Review of a minibinder against a Butyrivibrio NifB/NifX family protein

The starting design was a helical minibinder of 73 residues, set against a NifB/NifX family molybdenum-iron cluster-binding protein from an unclassified Butyrivibrio, or possibly one domain of it.

Target sequence: MSYLIAVATSDGEIIDTHFGHADSFLILEVDEDGNYEEIEERDVRSACGGGEDCVRCSGSIMNDVAENLKDVDFVLCARSGPHAEEVLRRYGIAILDVIMPIDKAVPKIHKFRERYRTNVLI

Starting design: HDNFTQEEKIEIVMIFVAHFPGGQELYPEHLQEFLQLPDDATEKDEDDFFNRFYNRYRDRFLAGYEQWKRENQ

The predicted pose of the binder on its target:
């Protein structure tokens, strides 16, 4: 069963972009073996209007970004903030603040996901 | 200290994550910390890291597990 990861990246190689500053997300599809491919780049409206500190972030734009990404299991960005984390959590999206190469982050996420699967019967 | 195996501890945590309030925050918290492990971390290092996380919230995990067992008997 495959799953999707959205990455805030300026160069397609390093997770380096603040969630609220991103105007697009690189979408990766990860297969059962942990191999992945880039399947699209999704355009979004930037939720935060200024600077490094994101003093003015639009809650309505942030909700629209989360709705755009509702099919995604994980979001990787350099920084997100508690508001973004709360909004995405309501959509079942795990947002992760990391600055690292995509090709190192994705295998670690896959390993974690495989190791920590639940065996609980529904 | 409990007598659970490593696999049983993982199951207890994942039951909590799936079925109890606060579980949605704990899964990404642990993953966030897992991503910070060194590239040369061994499986033992990963188990030790998981066990620190398990022990950090142990009372909550075990309380949830006992409740889940009662409701699913």
């Amino acid at each position: 069963m495959s799953y999707l990861i959205a990455v805030a990246t300026s160069d397609g190689e390093i997770i380096d972009t603040h969630f609220g500053h991103a105007d697009s997300f690189l979408i990766l599809e990860v297969d059962e073996d942990g191999n992945y491919e880039e399947i699209e780049e999704r355009d979004v409206r930037s939720a935060c209007g200024g600077g490094e500190d994101c003093v003015r972030c639009s809650g309505s734009i942030m909700n629209d970004v989360a709705e755009n990404l509702k099919d995604v299991d994980f979001v990787l960005c350099a920084r997100s903030g508690p508001h973004a984390e709360e909004v995405l959590r309501r959509y079942g999206i795990a947002i992760l603040d990391v600055i690292m190469p995509i090709d190192k982050a994705v295998p670690k996420i896959h390993k974690f996901r495989e190791r920590y699967r639940t065996n609980v019967l529904i | 200290h409990d007598n659970f195996t490593q696999e049983e501890k993982i199951e207890i945590v994942m039951i909590f994550v799936a079925h109890f309030p606060g579980g949605q925050e704990l899964y990404p918290e642990h993953l966030q910390e897992f991503l910070q492990l060194p590239d040369d971390a061994t499986e033992k290092d990963e188990d030790d890291f998981f066990n620190r996380f398990y022990n950090r919230y142990r009372d909550r995990f075990l309380a949830g597990y006992e409740q889940w067992k009662r409701e699913n008997q």

The binder's second helix lay across the target's Phe74, Leu96, Val98, Ile109 and Phe112, while its first and third helices met target Tyr116. Acidic binder side chains paired with the target's Arg89, Lys104, Lys108, Lys111 and Arg115. All structures here were computed, and every verdict on binding came from scoring their interfaces, with nothing measured. Each step changed the working design, meaning the best one up to that point.

Step 1. L31H replaced the binder's Leu31, in the second helix, which lay against target Phe74, Leu96, Ile109 and Phe112. The variant was predicted to bind far worse and was dropped. The complex could not be modelled reliably, so there were no new contacts to read. A polar ring was probably a poor match for such hydrophobic surroundings.

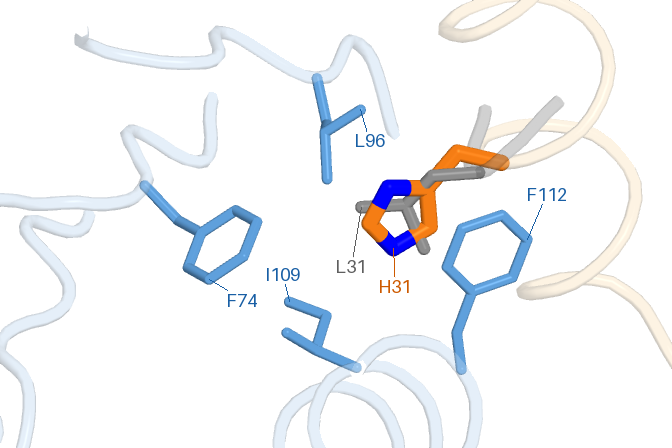
L31H beside target Phe74, Leu96, Ile109 and Phe112, with the old side chain in gray, the new one in orange and target residues in blue. These views use one predicted model apiece and draw its polar contacts as dashes; only those that persist from model to model count as bonds in the text.

Step 2. E11R reversed the charge of Glu11, a first-helix residue with no consistent partner on the target. Predicted binding stayed level, and the working design stood. Arginine found no partner either, which likely explained the indifference, although binder Met14 lost touch with target Thr118.

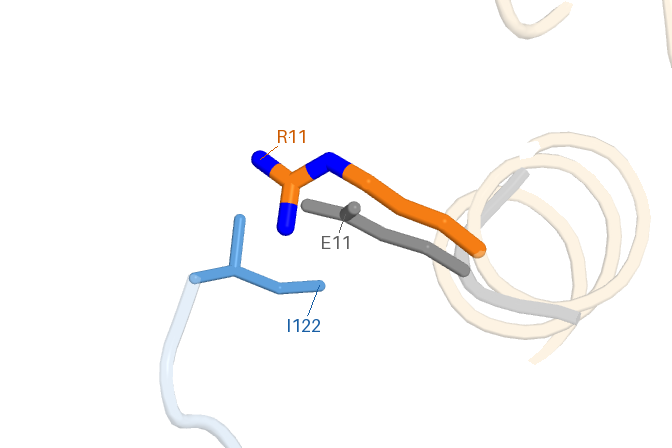
E11R with target Ile122.

Step 3. E7D shortened Glu7, also in the first helix and without a lasting target contact. The variant was probably indistinguishable from the working design in predicted binding and was not kept. Aspartate preserved the charge and likewise stayed unengaged. Elsewhere, binder Gln32 gained contact with target Leu96.

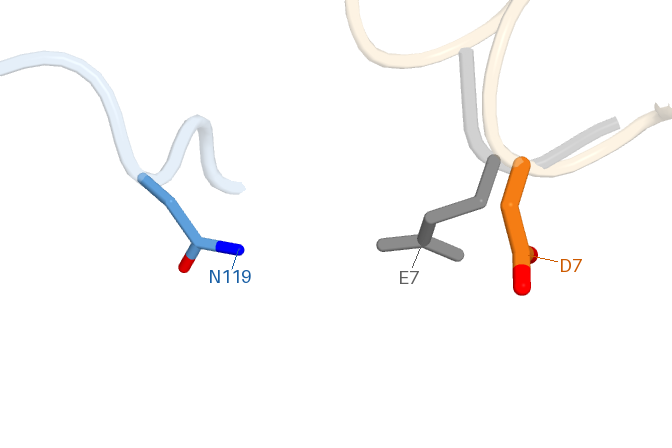
E7D with target Asn119.

Step 4. F34L removed the ring of second-helix Phe34, which rested on target Lys108 and Phe112. The model made this variant a worse binder, and Phe34 stayed. Leucine reached only Phe112. Binder Ile10 also left target Tyr116, and binder Glu46 lost its salt bridge to target Arg115. The broad ring probably covered this surface better than a smaller side chain could.

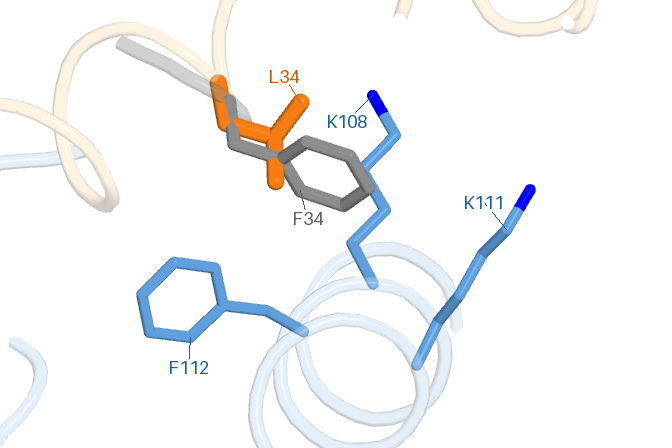
F34L with target Lys108, Lys111 and Phe112.

Step 5. P28V replaced Pro28, in the second helix, which only grazed target Ala94 and Leu96. The complex was predicted to form far more readily, and this variant became the working design. Valine settled against Ala94. Binder Gln24 gained a hydrogen bond to the backbone of target Ile93, and binder His30 to target Tyr116, while binder Leu31 lost target Ile109. Valine may have fitted the target's strand more closely, and restoring the backbone NH that proline lacks may have steadied the helix.

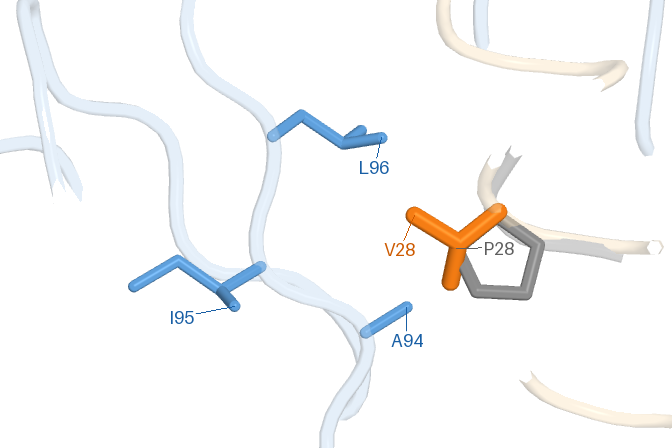
P28V with target Ala94, Ile95 and Leu96.

Step 6. Q36Y put an aromatic ring in place of second-helix Gln36, which just brushed target Val98. The variant was expected to bind about as well and was not adopted. Tyrosine lay against target Val98 and Met100 and hydrogen bonded to the backbone of target Ile99. The contacts did not explain why these additions brought no benefit.

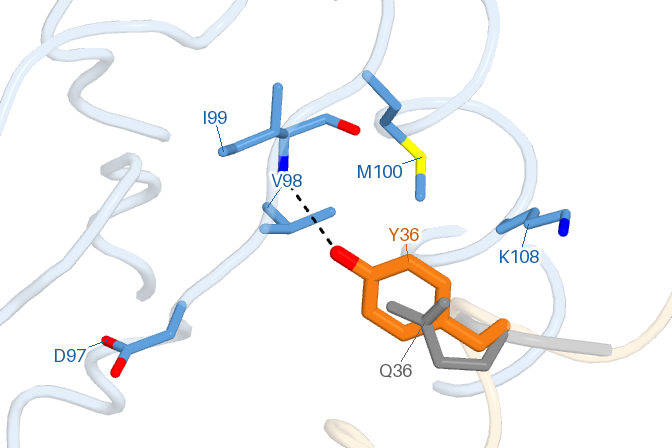
Q36Y with target Val98, Ile99 and Met100.

Step 7. F34E introduced an acid at Phe34, which by then touched target Lys108, Lys111 and Phe112. Predicted binding fell sharply, and the change was discarded. Glutamate still met Phe112 and formed a salt bridge with target Arg115, but it left both lysines, and the backbone of binder Leu35 lost its hydrogen bond to Lys108. As with leucine, losing the ring's broad nonpolar face was the likely cost, and a charge pair did not repay it.

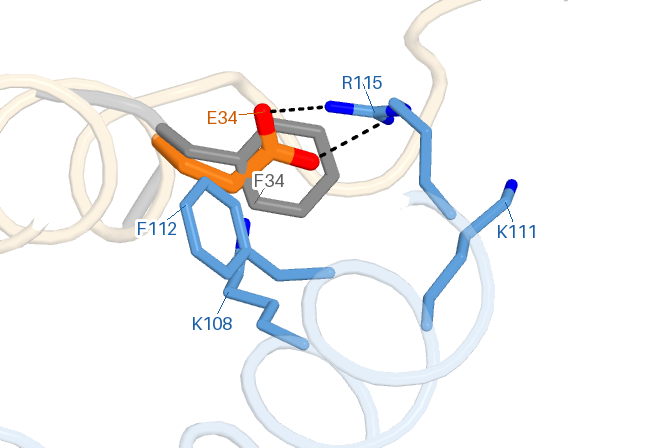
F34E with target Lys108, Lys111, Phe112 and Arg115.

Step 8. L37M changed Leu37, in the loop after the second helix, whose backbone hydrogen bonded to target Lys108. The models suggested much the same affinity, so leucine remained. Methionine kept the bond, presumably because a main-chain interaction asked little of the side chain.

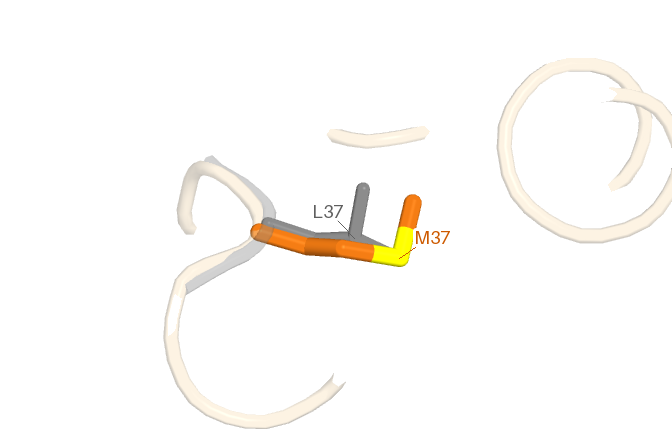
L37M, with no target residue near enough to draw.

Step 9. L35F enlarged second-helix Leu35, which touched target Leu96, Val98 and Lys108 and made a backbone hydrogen bond to that lysine. The variant was predicted to be as good a binder as the working design, which was retained. Phenylalanine gave up Val98, reached target Met100, Ala105 and Ile109, and kept the hydrogen bond, while binder Asp39 lost its salt bridge to Lys108. The site seemed to accept either hydrophobe, with gains and losses perhaps cancelling.

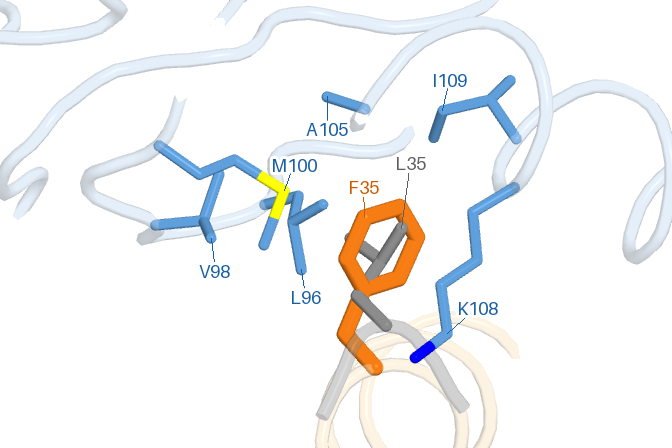
L35F with target Leu96, Val98, Met100, Ala105, Lys108 and Ile109.

Step 10. E11R was applied to the design carrying Val28, in which Glu11 still had no regular target contact. The complex was expected to form about as readily, and the change was left out. Arginine merely skimmed target Val120 and Ile122, probably too lightly to matter.

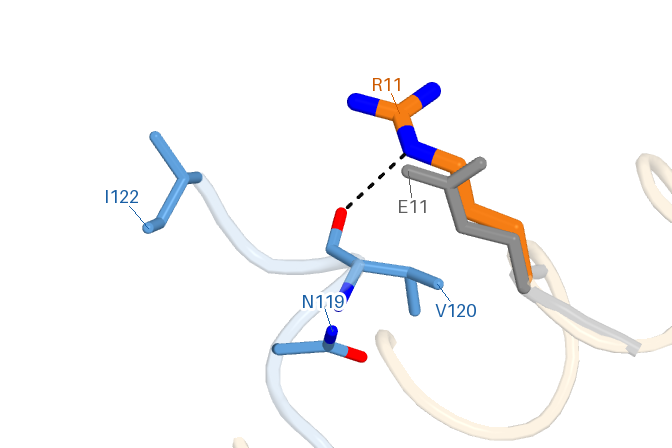
E11R with target Asn119, Val120 and Ile122.

Step 11. L31H was also tried with Val28 present, where Leu31 touched target Phe74, Leu96 and Phe112. The variant was predicted to bind worse and was rejected. This time histidine could be placed, meeting the same residues and target Ile109, while binder Gln24 lost its bond to target Ile93. The ring evidently fitted, so the penalty more likely came from burying its polar nitrogens among hydrophobic groups.

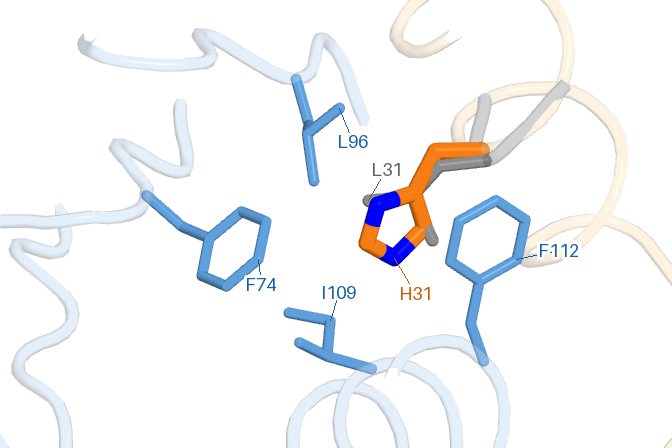
L31H with target Phe74, Leu96, Ile109 and Phe112.

Step 12. E46T removed the charge of Glu46, in the third helix, which leaned on target Lys111 and formed a salt bridge with it. Computed binding was flat, and Glu46 stayed. Threonine touched target Arg115 instead, and binder Glu43 paired with that arginine, possibly making up for the lost bridge.

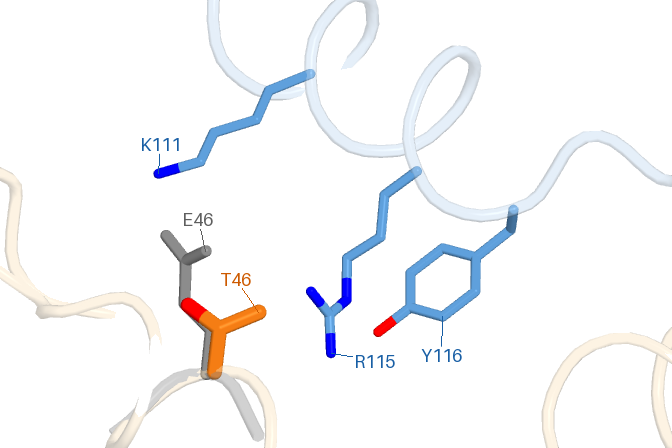
E46T with target Lys111, Arg115 and Tyr116.

Step 13. E25D shortened second-helix Glu25, which lay against target Arg89 in a salt bridge. Predicted affinity was probably no different, and the working design held. Aspartate preserved the pairing, although binder Gln24 lost its contacts with target Arg89 and Ile93. Either acid appeared long enough to reach the flexible arginine.

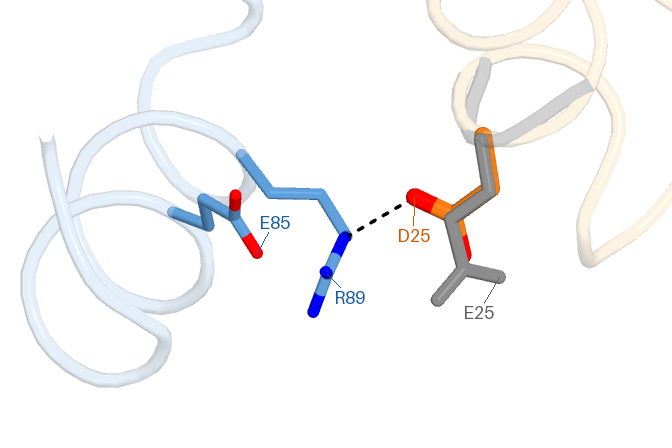
E25D with target Glu85 and Arg89.

Step 14. D39P replaced the loop residue Asp39, which formed salt bridges with target Lys104 and Lys108. In the model the variant was an equally good binder, and it was not taken forward. Proline had no persistent contact with the target. The bridges may have been worth little because water competes well for exposed charges.

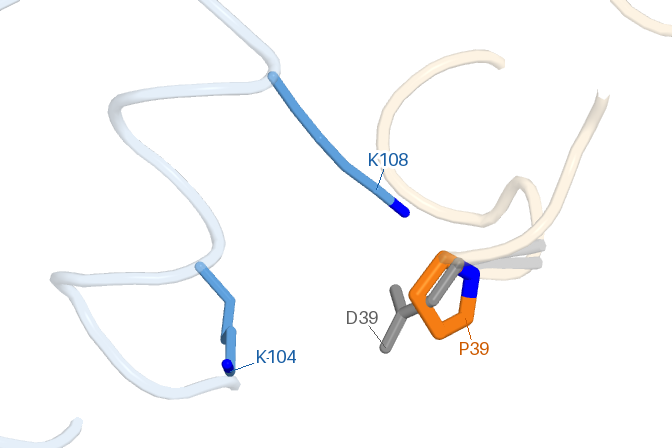
D39P with target Lys104 and Lys108.

Step 15. W68I reduced Trp68, late in the third helix and without a dependable target contact. The complex was predicted to form just as readily, and tryptophan was kept. Isoleucine did not engage the target either, suggesting that the interface depended little on this position.

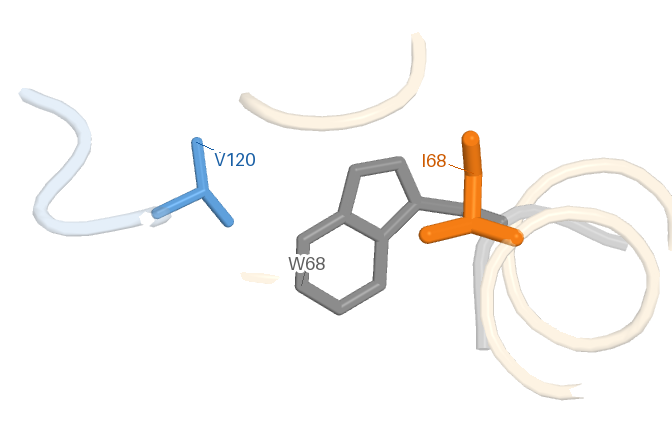
W68I with target Val120.

Step 16. L31I moved the branch point of Leu31, still seated against target Phe74, Leu96 and Phe112. The variant was predicted to bind about as well, so Leu31 remained. Isoleucine met the same residues, although binder Gln24 and His30 lost the hydrogen bonds gained in step 5. Beside the histidine results, this implied that nonpolar character mattered more here than exact shape.

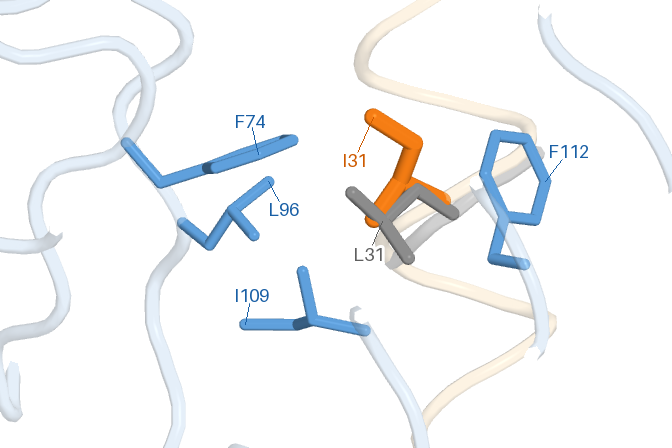
L31I with target Phe74, Leu96, Ile109 and Phe112.

Step 17. F50L removed the ring of third-helix Phe50, which rested against target Tyr116. Predicted binding rose, and the variant became the working design, now carrying Val28 and Leu50. Leucine kept the Tyr116 contact, while binder Ile10 reached target Arg115 and binder Leu31 regained target Ile109. The smaller side chain may have let the helices seat more closely.

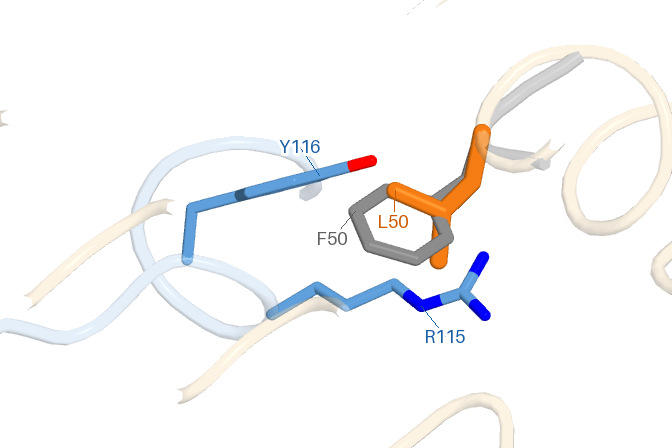
F50L with target Arg115 and Tyr116.

Step 18. H30W enlarged second-helix His30, which touched target Phe112 and Tyr116 and hydrogen bonded to the tyrosine. The prediction could hardly separate the variant from the working design, and histidine stayed. Tryptophan touched both rings but lost the hydrogen bond, and binder Met14 left Tyr116 as binder Phe34 reached it. A larger aromatic surface perhaps offset the missing bond.

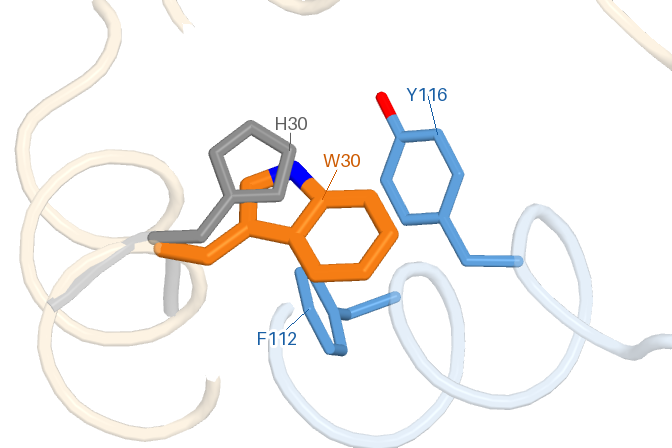
H30W with target Phe112 and Tyr116.

Step 19. M14L replaced first-helix Met14, which lay against target Tyr116. The variant was predicted to be a worse binder and was set aside. Leucine touched both Tyr116 and target Val120, and binder Val13 also reached Tyr116, so the contacts did not account for the decline. Methionine's flexible, unbranched chain may have fitted the tyrosine better.

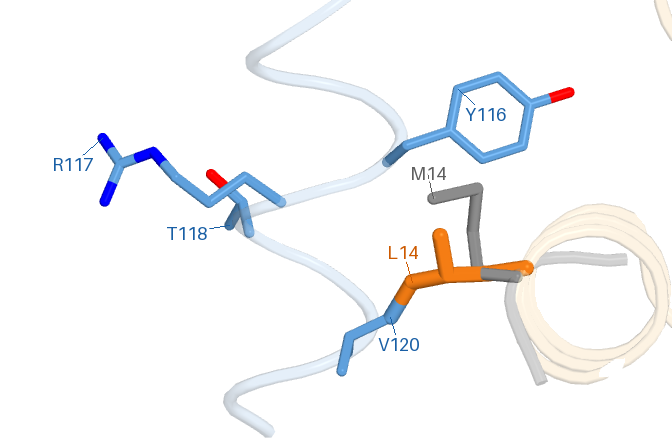
M14L with target Tyr116, Arg117, Thr118 and Val120.

The best design overall was the one from step 17, carrying P28V and F50L. It was predicted to bind far better than the start, and its interface was modelled with confidence.

Final design: HDNFTQEEKIEIVMIFVAHFPGGQELYVEHLQEFLQLPDDATEKDEDDFLNRFYNRYRDRFLAGYEQWKRENQ

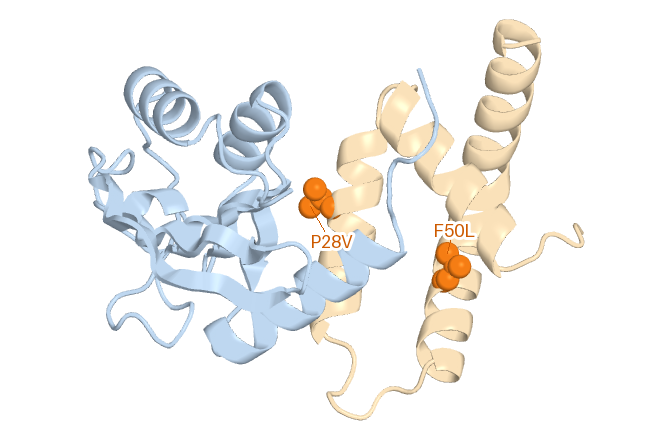
The final complex, with the target in pale blue, the binder in pale orange and the side chains that differ from the start as orange spheres.

On this target, the predictions favored a nonpolar helix face laid over Phe74, Ala94, Leu96, Ile109 and Phe112. On the binder, that meant valine over proline at 28, leucine or isoleucine at 31, phenylalanine at 34, and leucine or phenylalanine at 35. Around target Tyr116 they favored methionine at binder position 14 and leucine at 50, with histidine or tryptophan acceptable at 30. The binder's backbone hydrogen bonds to target Lys108 and the bond from binder Gln32 to the backbone of target Asp97 persisted in the final design, though their worth was never isolated.

The charged rim looked more forgiving, since binder positions 39 and 46 could each lose their acid and position 25 accepted a shorter one. Extra contacts alone did not ensure better predicted binding. The changes the predictions argued against were histidine at binder position 31, leucine at 14, and loss of the ring at 34, above all to an acid.